Designing a minibinder for a GLPGLI family protein

This site on the GLPGLI family protein of Bergeyella zoohelcum poses a problem of mixed chemistry. Its strands and loops present aromatic and aliphatic side chains among hydroxyl groups and charges of both signs. A binder has to cover the greasy surface without stripping water from polar groups and leaving them unpartnered.

Target sequence: MKNTIYLLFLAFCISFNVNAQNVYPLGTSFISLPDKAYLKDLNNELDSYIGKYAAMDNGKIIELNITKHLKVEAPGTANNIYYQDVLRVKVVIKNQQGQLIYENFTHPDDEFKSTFIMPARDTLVFYYSGTNCAVGWGSIFLKKLNATQIQWNYKPESARTEKCPNADLTLYLPQTKDLIFTKQ

The starting binder, 70 residues with three helices: EAMTDEDARRAERLEKKFERALANAKSQEELQRLFDEFSKLFEDALKNGDDDAAFRLSPILYRLMEDLAQ

Predicted starting complex, target first:
């Protein structure tokens, strides 16, 4: 009787994990995933980046707020939806007087999402969709240097503004290979 | 260090290929062909253990997925 209850309880718990059978680690290719696959942070590769960070570049104060979001729906393909654990980055840039220059909340560019982890390099890649008309779009690389410091690497892709001839071409994000952000 | 310079040159060539191809894509069908091409490059990079190429290709594929969703 007692062993039968344990077996029923175990079977019951296994049944609740049906969706977990379609679960893959973050380093898995997101191409040709099974429908509704979940790229989950099984290896705890995101948590060390969470927090608030600051750096200075060209007299400007740059602040990052990095948060983890579970099971976010990715863009996917026409016939395939997948989900992923991601980091999102909120950016605030201030001048020396503390006045706001830029934040990524006033644009359709909350797409500082981690897309692929490179375990051999302790680096996350973020897709940045840019500002109006994709100005400044590109890849942002955050490399974990230690418990309190991350290295920022960003170079915008070429302009794709031929459909937006009057677009504001201002680039706000620091274009560096080695800017160090320190956890606050 | 020489490998780092070669990786940087390869990454730059790949990004330029993408930018030229994207500038020429005028339809959903053309965007889909571009996505299929870069998906093949990404899967080949993973198969060959070319982490640097895979690393650079992933945001390109994200951009293409976003464009195709529109």
């Amino acid at each position: 009787m007692k062993n039968t209850i344990y077996l029923l309880f175990l079977a019951f718990c296994i049944s609740f994990n049906v969706n977990a059978q379609n679960v893959y680690p973050l380093g898995t290719s997101f191409i040709s995933l099974p429908d509704k696959a979940y790229l989950k942070d099984l290896n705890n590769e995101l948590d060390s980046y969470i927090g608030k960070y600051a750096a200075m570049d060209n007299g400007k104060i740059i602040e990052l707020n990095i948060t983890k979001h579970l099971k976010v729906e990715a863009p996917g393909t026409a016939n395939n939806i997948y989900y992923q654990d991601v980091l999102r980055v909120k950016v605030v840039i201030k001048n020396q007087q503390g006045q706001l220059i830029y934040e990524n909340f006033t644009h359709p560019d909350d797409e500082f999402k981690s897309t692929f982890i490179m375990p051999a390099r302790d680096t996350l890649v973020f897709y940045y969709s840019g500002t109006n008309c994709a100005v400044g779009w590109g890849s942002i690389f955050l490399k974990k240097l230690n418990a309190t410091q991350i290295q920022w690497n960003y170079k915008p892709e070429s302009a794709r503004t031929e459909k937006c001839p009057n677009a504001d071409l201002t680039l706000y994000l620091p274009q560096t290979k080695d800017l160090i952000f320190t956890k606050q | 260090e020489a490998m780092t310079d070669e990786d940087a040159r390869r990454a730059e060539r790949l990004e330029k290929k993408f930018e030229r191809a994207l500038a020429n894509a005028k339809s959903q069908e053309e965007l889909q062909r571009l996505f299929d091409e870069f998906s093949k490059l990404f899967e080949d990079a993973l198969k060959n253990g070319d982490d640097d190429a895979a690393f650079r290709l992933s945001p390109i594929l994200y951009r293409l997925m976003e464009d195709l969703a529109q």

Every structure and binding outcome here is a computed prediction, not a measurement. Each variant is built on and compared with the reference, meaning the best design so far. Substitutions are always in the binder, and target residues are marked as such.

1. Does E19Y/S39R do anything to binding? In helix 1, E19 lies against target S158 and near the like charge of target E157, while S39 in helix 2 touches target I31. Yes, the pair is predicted to weaken binding. Y19 reaches target W137 and hydrogen-bonds to the backbone of target S158, and R39 still touches target I31. However, binder F42 loses target F30, and binder E43 loses its hydrogen bond to target S29. Disturbance along helix 2 may outweigh the gains, though neither substitution is isolated.

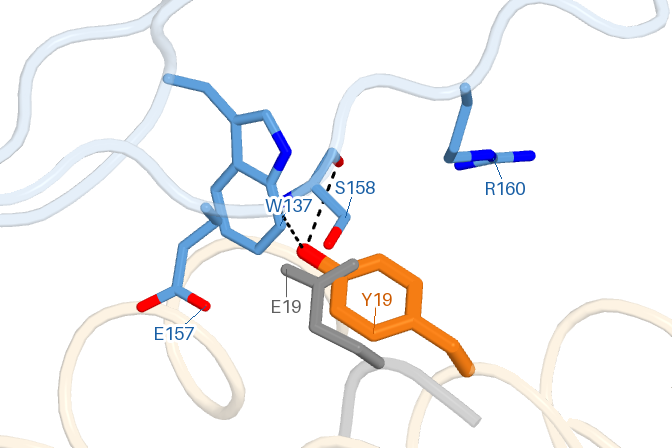
E19Y with the old side chain in gray, the new one in orange, and target W137, E157, S158 and R160 in blue. In every panel, a dashed line is a polar contact in that particular model; a bond that most other predictions lack is treated as absent in the text.

2. If we swap in F42W/R63H, does the binder hold on any differently? F42 in helix 2 rests on the target's S29, F30 and I31, and R63 in helix 3 lies against the target's Y127, W137 and like-charged R160. Yes, its predicted hold is weaker. W42 trades target S29 for target F116, and binder E43 again loses its hydrogen bond. H63 keeps target W137 and hydrogen-bonds to target Y127. Either the bulkier ring or the loss of arginine could be responsible.

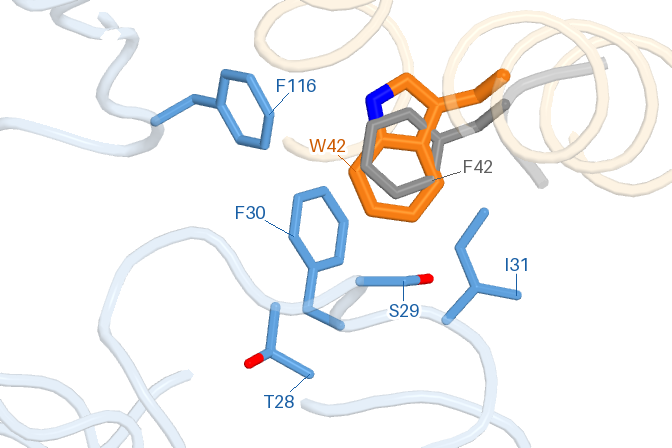
F42W beside target T28, S29, F30, I31 and F116.

3. Would you expect L22Y to destabilise the complex? L22, in helix 1, leans on target R160. No, the complex is predicted to be more stable, and this variant becomes the reference. Y22 keeps the same partner, while binder R63 gains a hydrogen bond to target Y127. An aromatic face probably suits the flat, charged end of an arginine better than leucine does.

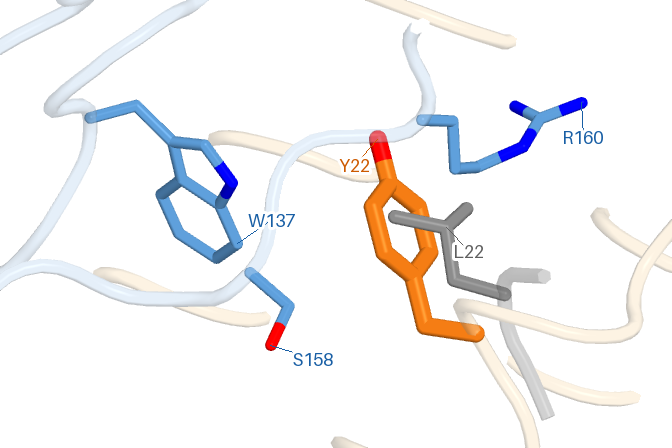
L22Y beside target W137, S158 and R160.

4. Which binds more strongly, Y22W/R63N or the reference? Y22 lies against target R160, and R63 touches target W137 and hydrogen-bonds to target Y127. The reference is predicted to bind far more strongly. W22 spreads over the target's W137, A159 and R160, but the shorter N63 loses the hydrogen bond. Farther away, binder L46 and F55 come off target F116. The changes may unsettle how the helices sit, and their separate effects are unknown.

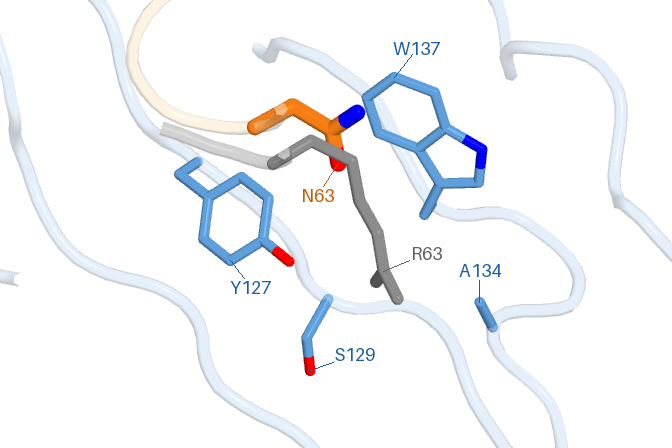
R63N beside target Y127, S129, A134 and W137.

5. Is there any binding benefit from D67F? D67, near the end of helix 3, only grazes target R160. None: it is a large predicted liability. F67 finds no lasting partner, and the binder shifts. Binder F55 moves onto the target's N153, Y154 and K155, while binder F35 and F42 leave target I31. Removing a negative charge near target R160 may cost an attraction that helps position the binder.

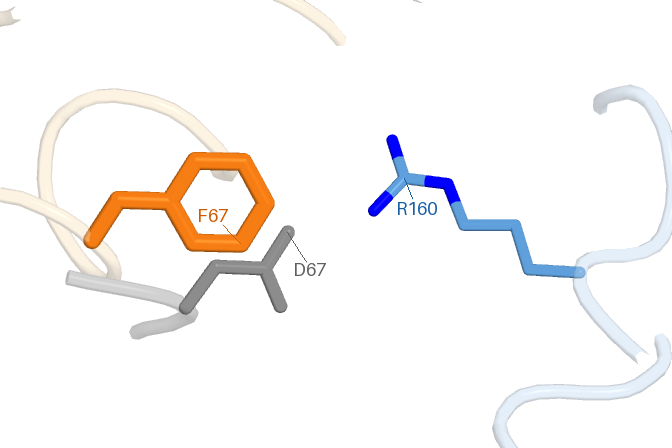
D67F beside target R160.

6. How should R63M rank against the reference? R63 lies along the target's Y127 and W137 and hydrogen-bonds to the tyrosine. It ranks below the reference in predicted binding. M63 touches both rings and target R160 but makes no hydrogen bond, and neighbouring binder Y62 loses its bond to target K113. This single substitution suggests that a long, greasy side chain cannot replace arginine's polar end.

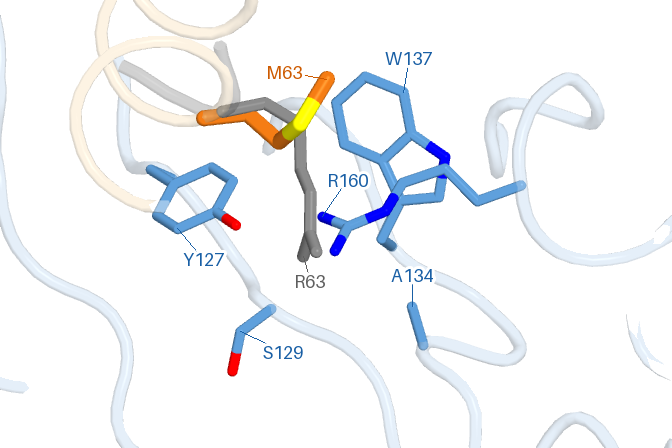
R63M beside target Y127, S129, A134, W137 and R160.

7. Does F42Y/F55Q change binding at all? F42 touches the target's S29, F30, I31 and F116, while F55 in helix 3 covers the target's F116, I117, M118, T123, V125 and F141. Yes, predicted binding strengthens, and both substitutions are carried forward. Y42 keeps its partners except target F116. Q55 covers a smaller patch, the target's F116, M118 and F141. Binder A54 now meets target F116 and binder E43 rests on target S29, although some helix 3 contacts disappear. A slimmer residue at 55 may let the binder settle better, but the credit belongs to the pair.

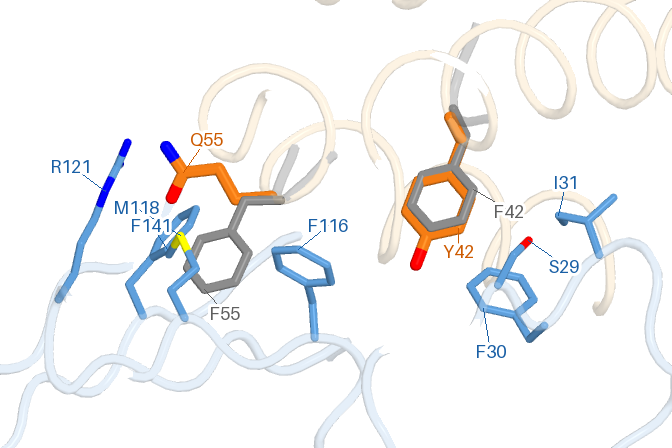
F55Q and F42Y beside target S29, F30, I31, F116, M118, R121 and F141.

8. With M3P swapped in, does the binder hold the target any differently? M3, in the N-terminal loop, has no lasting contact with the target. Not really: the predicted hold is about the same, so the reference stays. P3 touches target R121, but a small contact from a presumably mobile tail seems to add little.

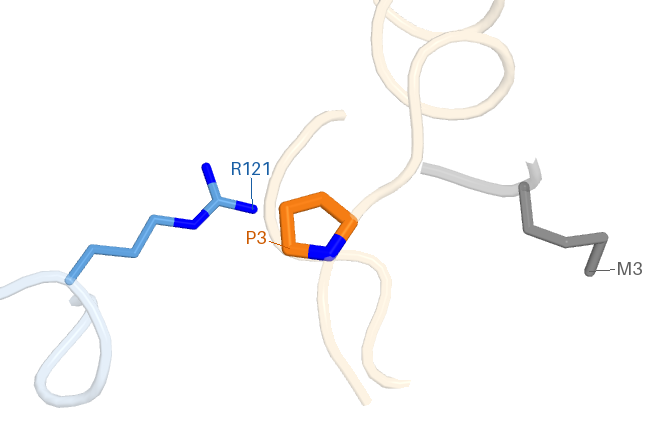
M3P beside target R121, with the old binder laid onto the new pose.

9. Would you expect E1Q/I60F to make the complex less stable? E1, at the tip of the tail, has no regular partner, and I60 in helix 3 just brushes target W137. No, the complex is predicted to be stabilised, and this becomes the reference. Q1 makes a backbone hydrogen bond to target R121, and F60 rests against target W137. Binder R63 gains a backbone hydrogen bond with target Y127, and binder E66 bonds to target S129, while binder Y22 leaves target W137. Contact between the aromatic rings plausibly helps, though Q1 may also contribute.

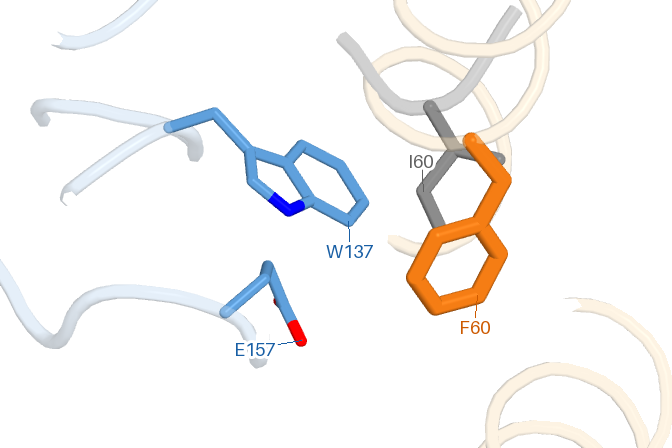
I60F beside target W137 and E157.

10. Rank E15H/P59T against the reference: which binds more strongly? E15 in helix 1 sits near the like charge of target E157, and P59, within helix 3, touches target Y127. The variant appears stronger in the prediction, and both substitutions are kept. H15 hydrogen-bonds to target E157. T59 fits against the target's Y127, W137 and G138 and hydrogen-bonds to target S139, as binder Q55 now does too. Binder F60 loses its contact with target W137. Both changes make chemical sense, since one replaces a repulsion and the other supplies a hydroxyl and restores a backbone NH to the helix. Their shares cannot be separated.

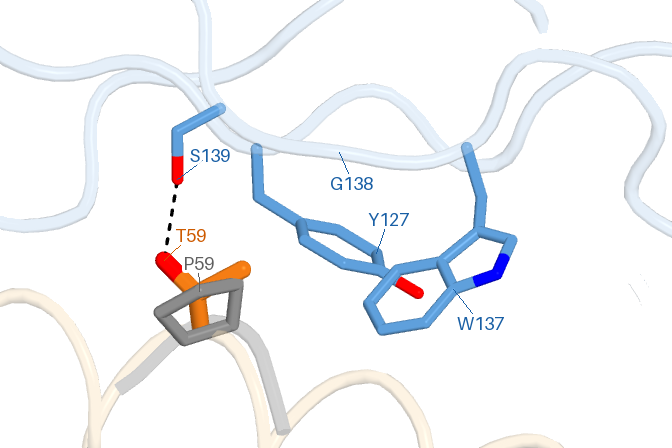
P59T beside target Y127, W137, G138 and S139.

11. Does S58N bring any binding benefit? S58, in helix 3, makes only glancing contact with the target's F30 and F116. Neither benefit nor harm is predicted, and serine stays. N58 hydrogen-bonds to target T115, including its backbone, and touches target F116. Meanwhile binder Y62 loses its bond to target Y82, and binder L61 leaves target I31. The gains and losses may cancel.

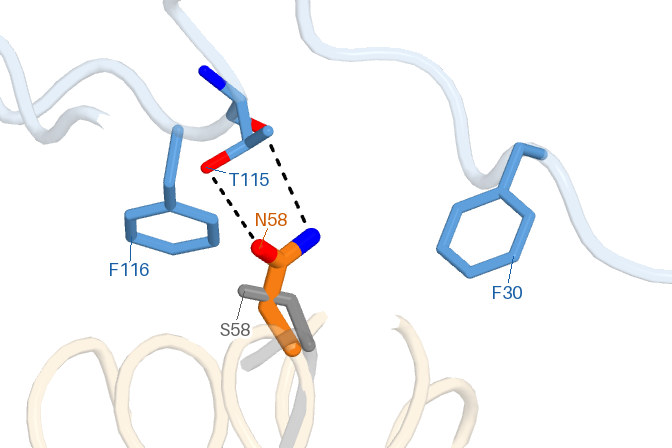
S58N beside target F30, T115 and F116.

12. Where should M3P/E19K rank relative to the reference? M3 is free of the target, and E19 remains close to negatively charged target E157. Its predicted binding is level with the reference, which is retained. P3 again touches target R121, while K19 finds no stable partner. Reversing the charge yields no salt bridge, and the original repulsion is probably mild.

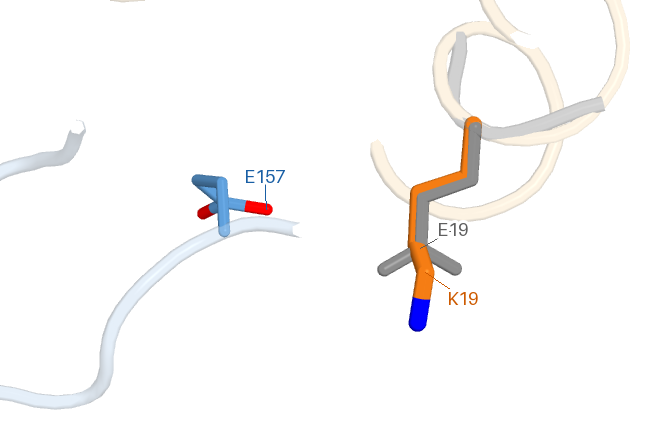
E19K beside target E157.

13. Does M3P/S58N do anything to binding? M3 has no lasting partner, and S58 skims the target's F30 and F116. Not really: it is predicted to be neutral, and neither substitution is kept. N58 repeats its hydrogen bonds to target T115, P3 only grazes target R121, and binder L46 loses target F116. The new bonds may merely replace ones made with water.

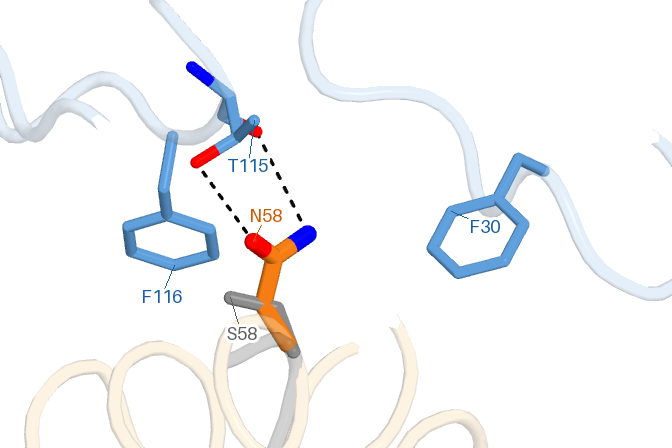
S58N beside target F30, T115 and F116.

14. If we swap in N48A/D67E, does the binder's hold change? N48 in helix 2 makes no sustained target contact, while D67 in the present reference forms a salt bridge with target R160. Not really: the predicted hold is as before, and the reference stands. A48 also stays clear of the target, and E67 preserves the salt bridge. Set beside D67F, this suggests that the negative charge matters more than its exact reach.

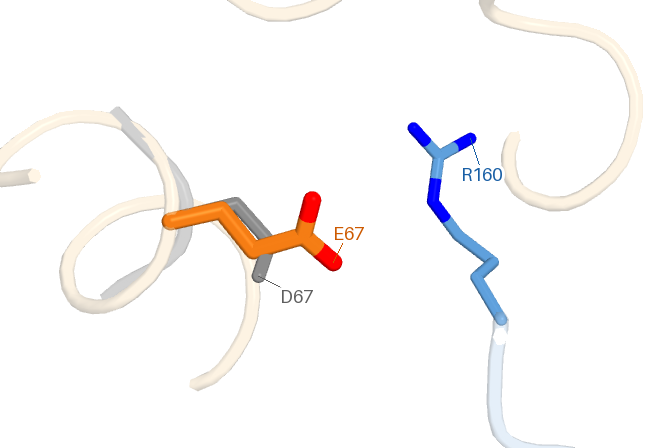
D67E beside target R160.

15. Would you expect R63L to destabilise the complex? R63 now lies against target W137. Yes, the complex is predicted to be less stable, so arginine stays. L63 still touches the tryptophan, and binder E19 and Y22 gain hydrogen bonds. However, binder E66 loses its bond to target S129, binder A25 its backbone bond to target R160, and binder L61 its contact with target I31. The direct contact does not explain the result. As with methionine, losing the charged end may disturb neighbouring interactions.

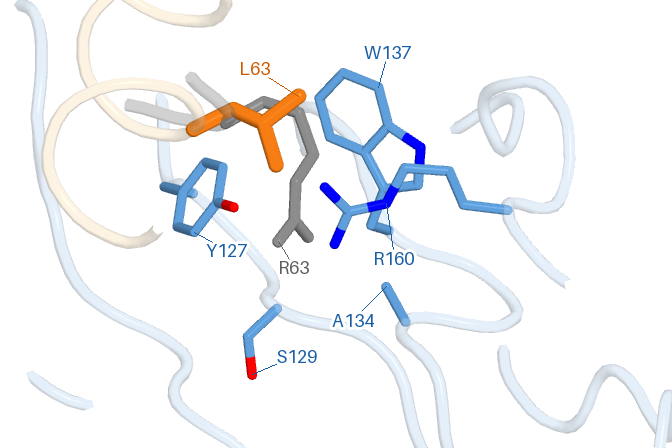
R63L beside target Y127, S129, A134, W137 and R160.

The best design overall comes from variant 10 and carries E1Q/E15H/L22Y/F42Y/F55Q/P59T/I60F. It is predicted to bind far better than the starting design, with a confidently modelled interface.

Final sequence: QAMTDEDARRAERLHKKFERAYANAKSQEELQRLFDEFSKLYEDALKNGDDDAAQRLSTFLYRLMEDLAQ

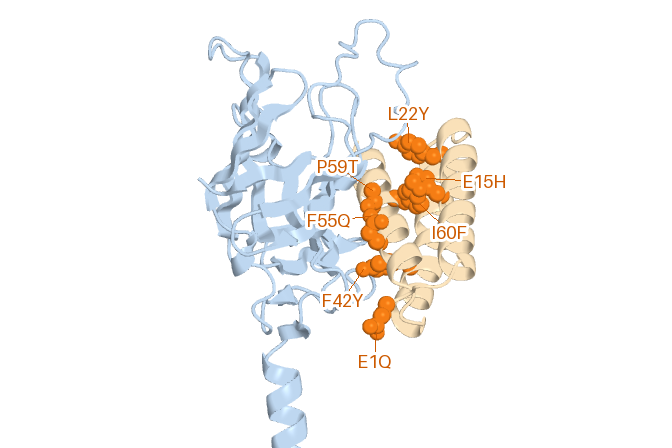
The whole final complex, with the target in pale blue, the binder in pale orange and the side chains that differ from the start as orange spheres.

What does this target want from a binder? The predictions favor covering the target's F30 and I31 with aromatic and aliphatic side chains, supplied by binder F35, Y42, L61, Y62 and M65, with binder E43 bonding to target S29. Along the strands they favor side chains that both pack and hydrogen-bond: binder Q55 and T59 at target S139, Y62 at target Y82, and E66 at the target's Y127 and S129. Binder H15 offers a polar partner to target E157. Of these, Y42, Q55, T59 and H15 each arrived with another substitution, so their individual value is uncertain.

The clearest predicted preferences lie around the target's W137 and R160: tyrosine over leucine at binder position 22, arginine at 63 and an acidic residue at 67. The predictions argue against replacing R63, especially with a purely hydrophobic residue, and against phenylalanine at 67. Tryptophan at 22 or 42 appears only in weaker pairs and merits caution. Extra contacts at binder positions 3 and 58 bring no predicted gain.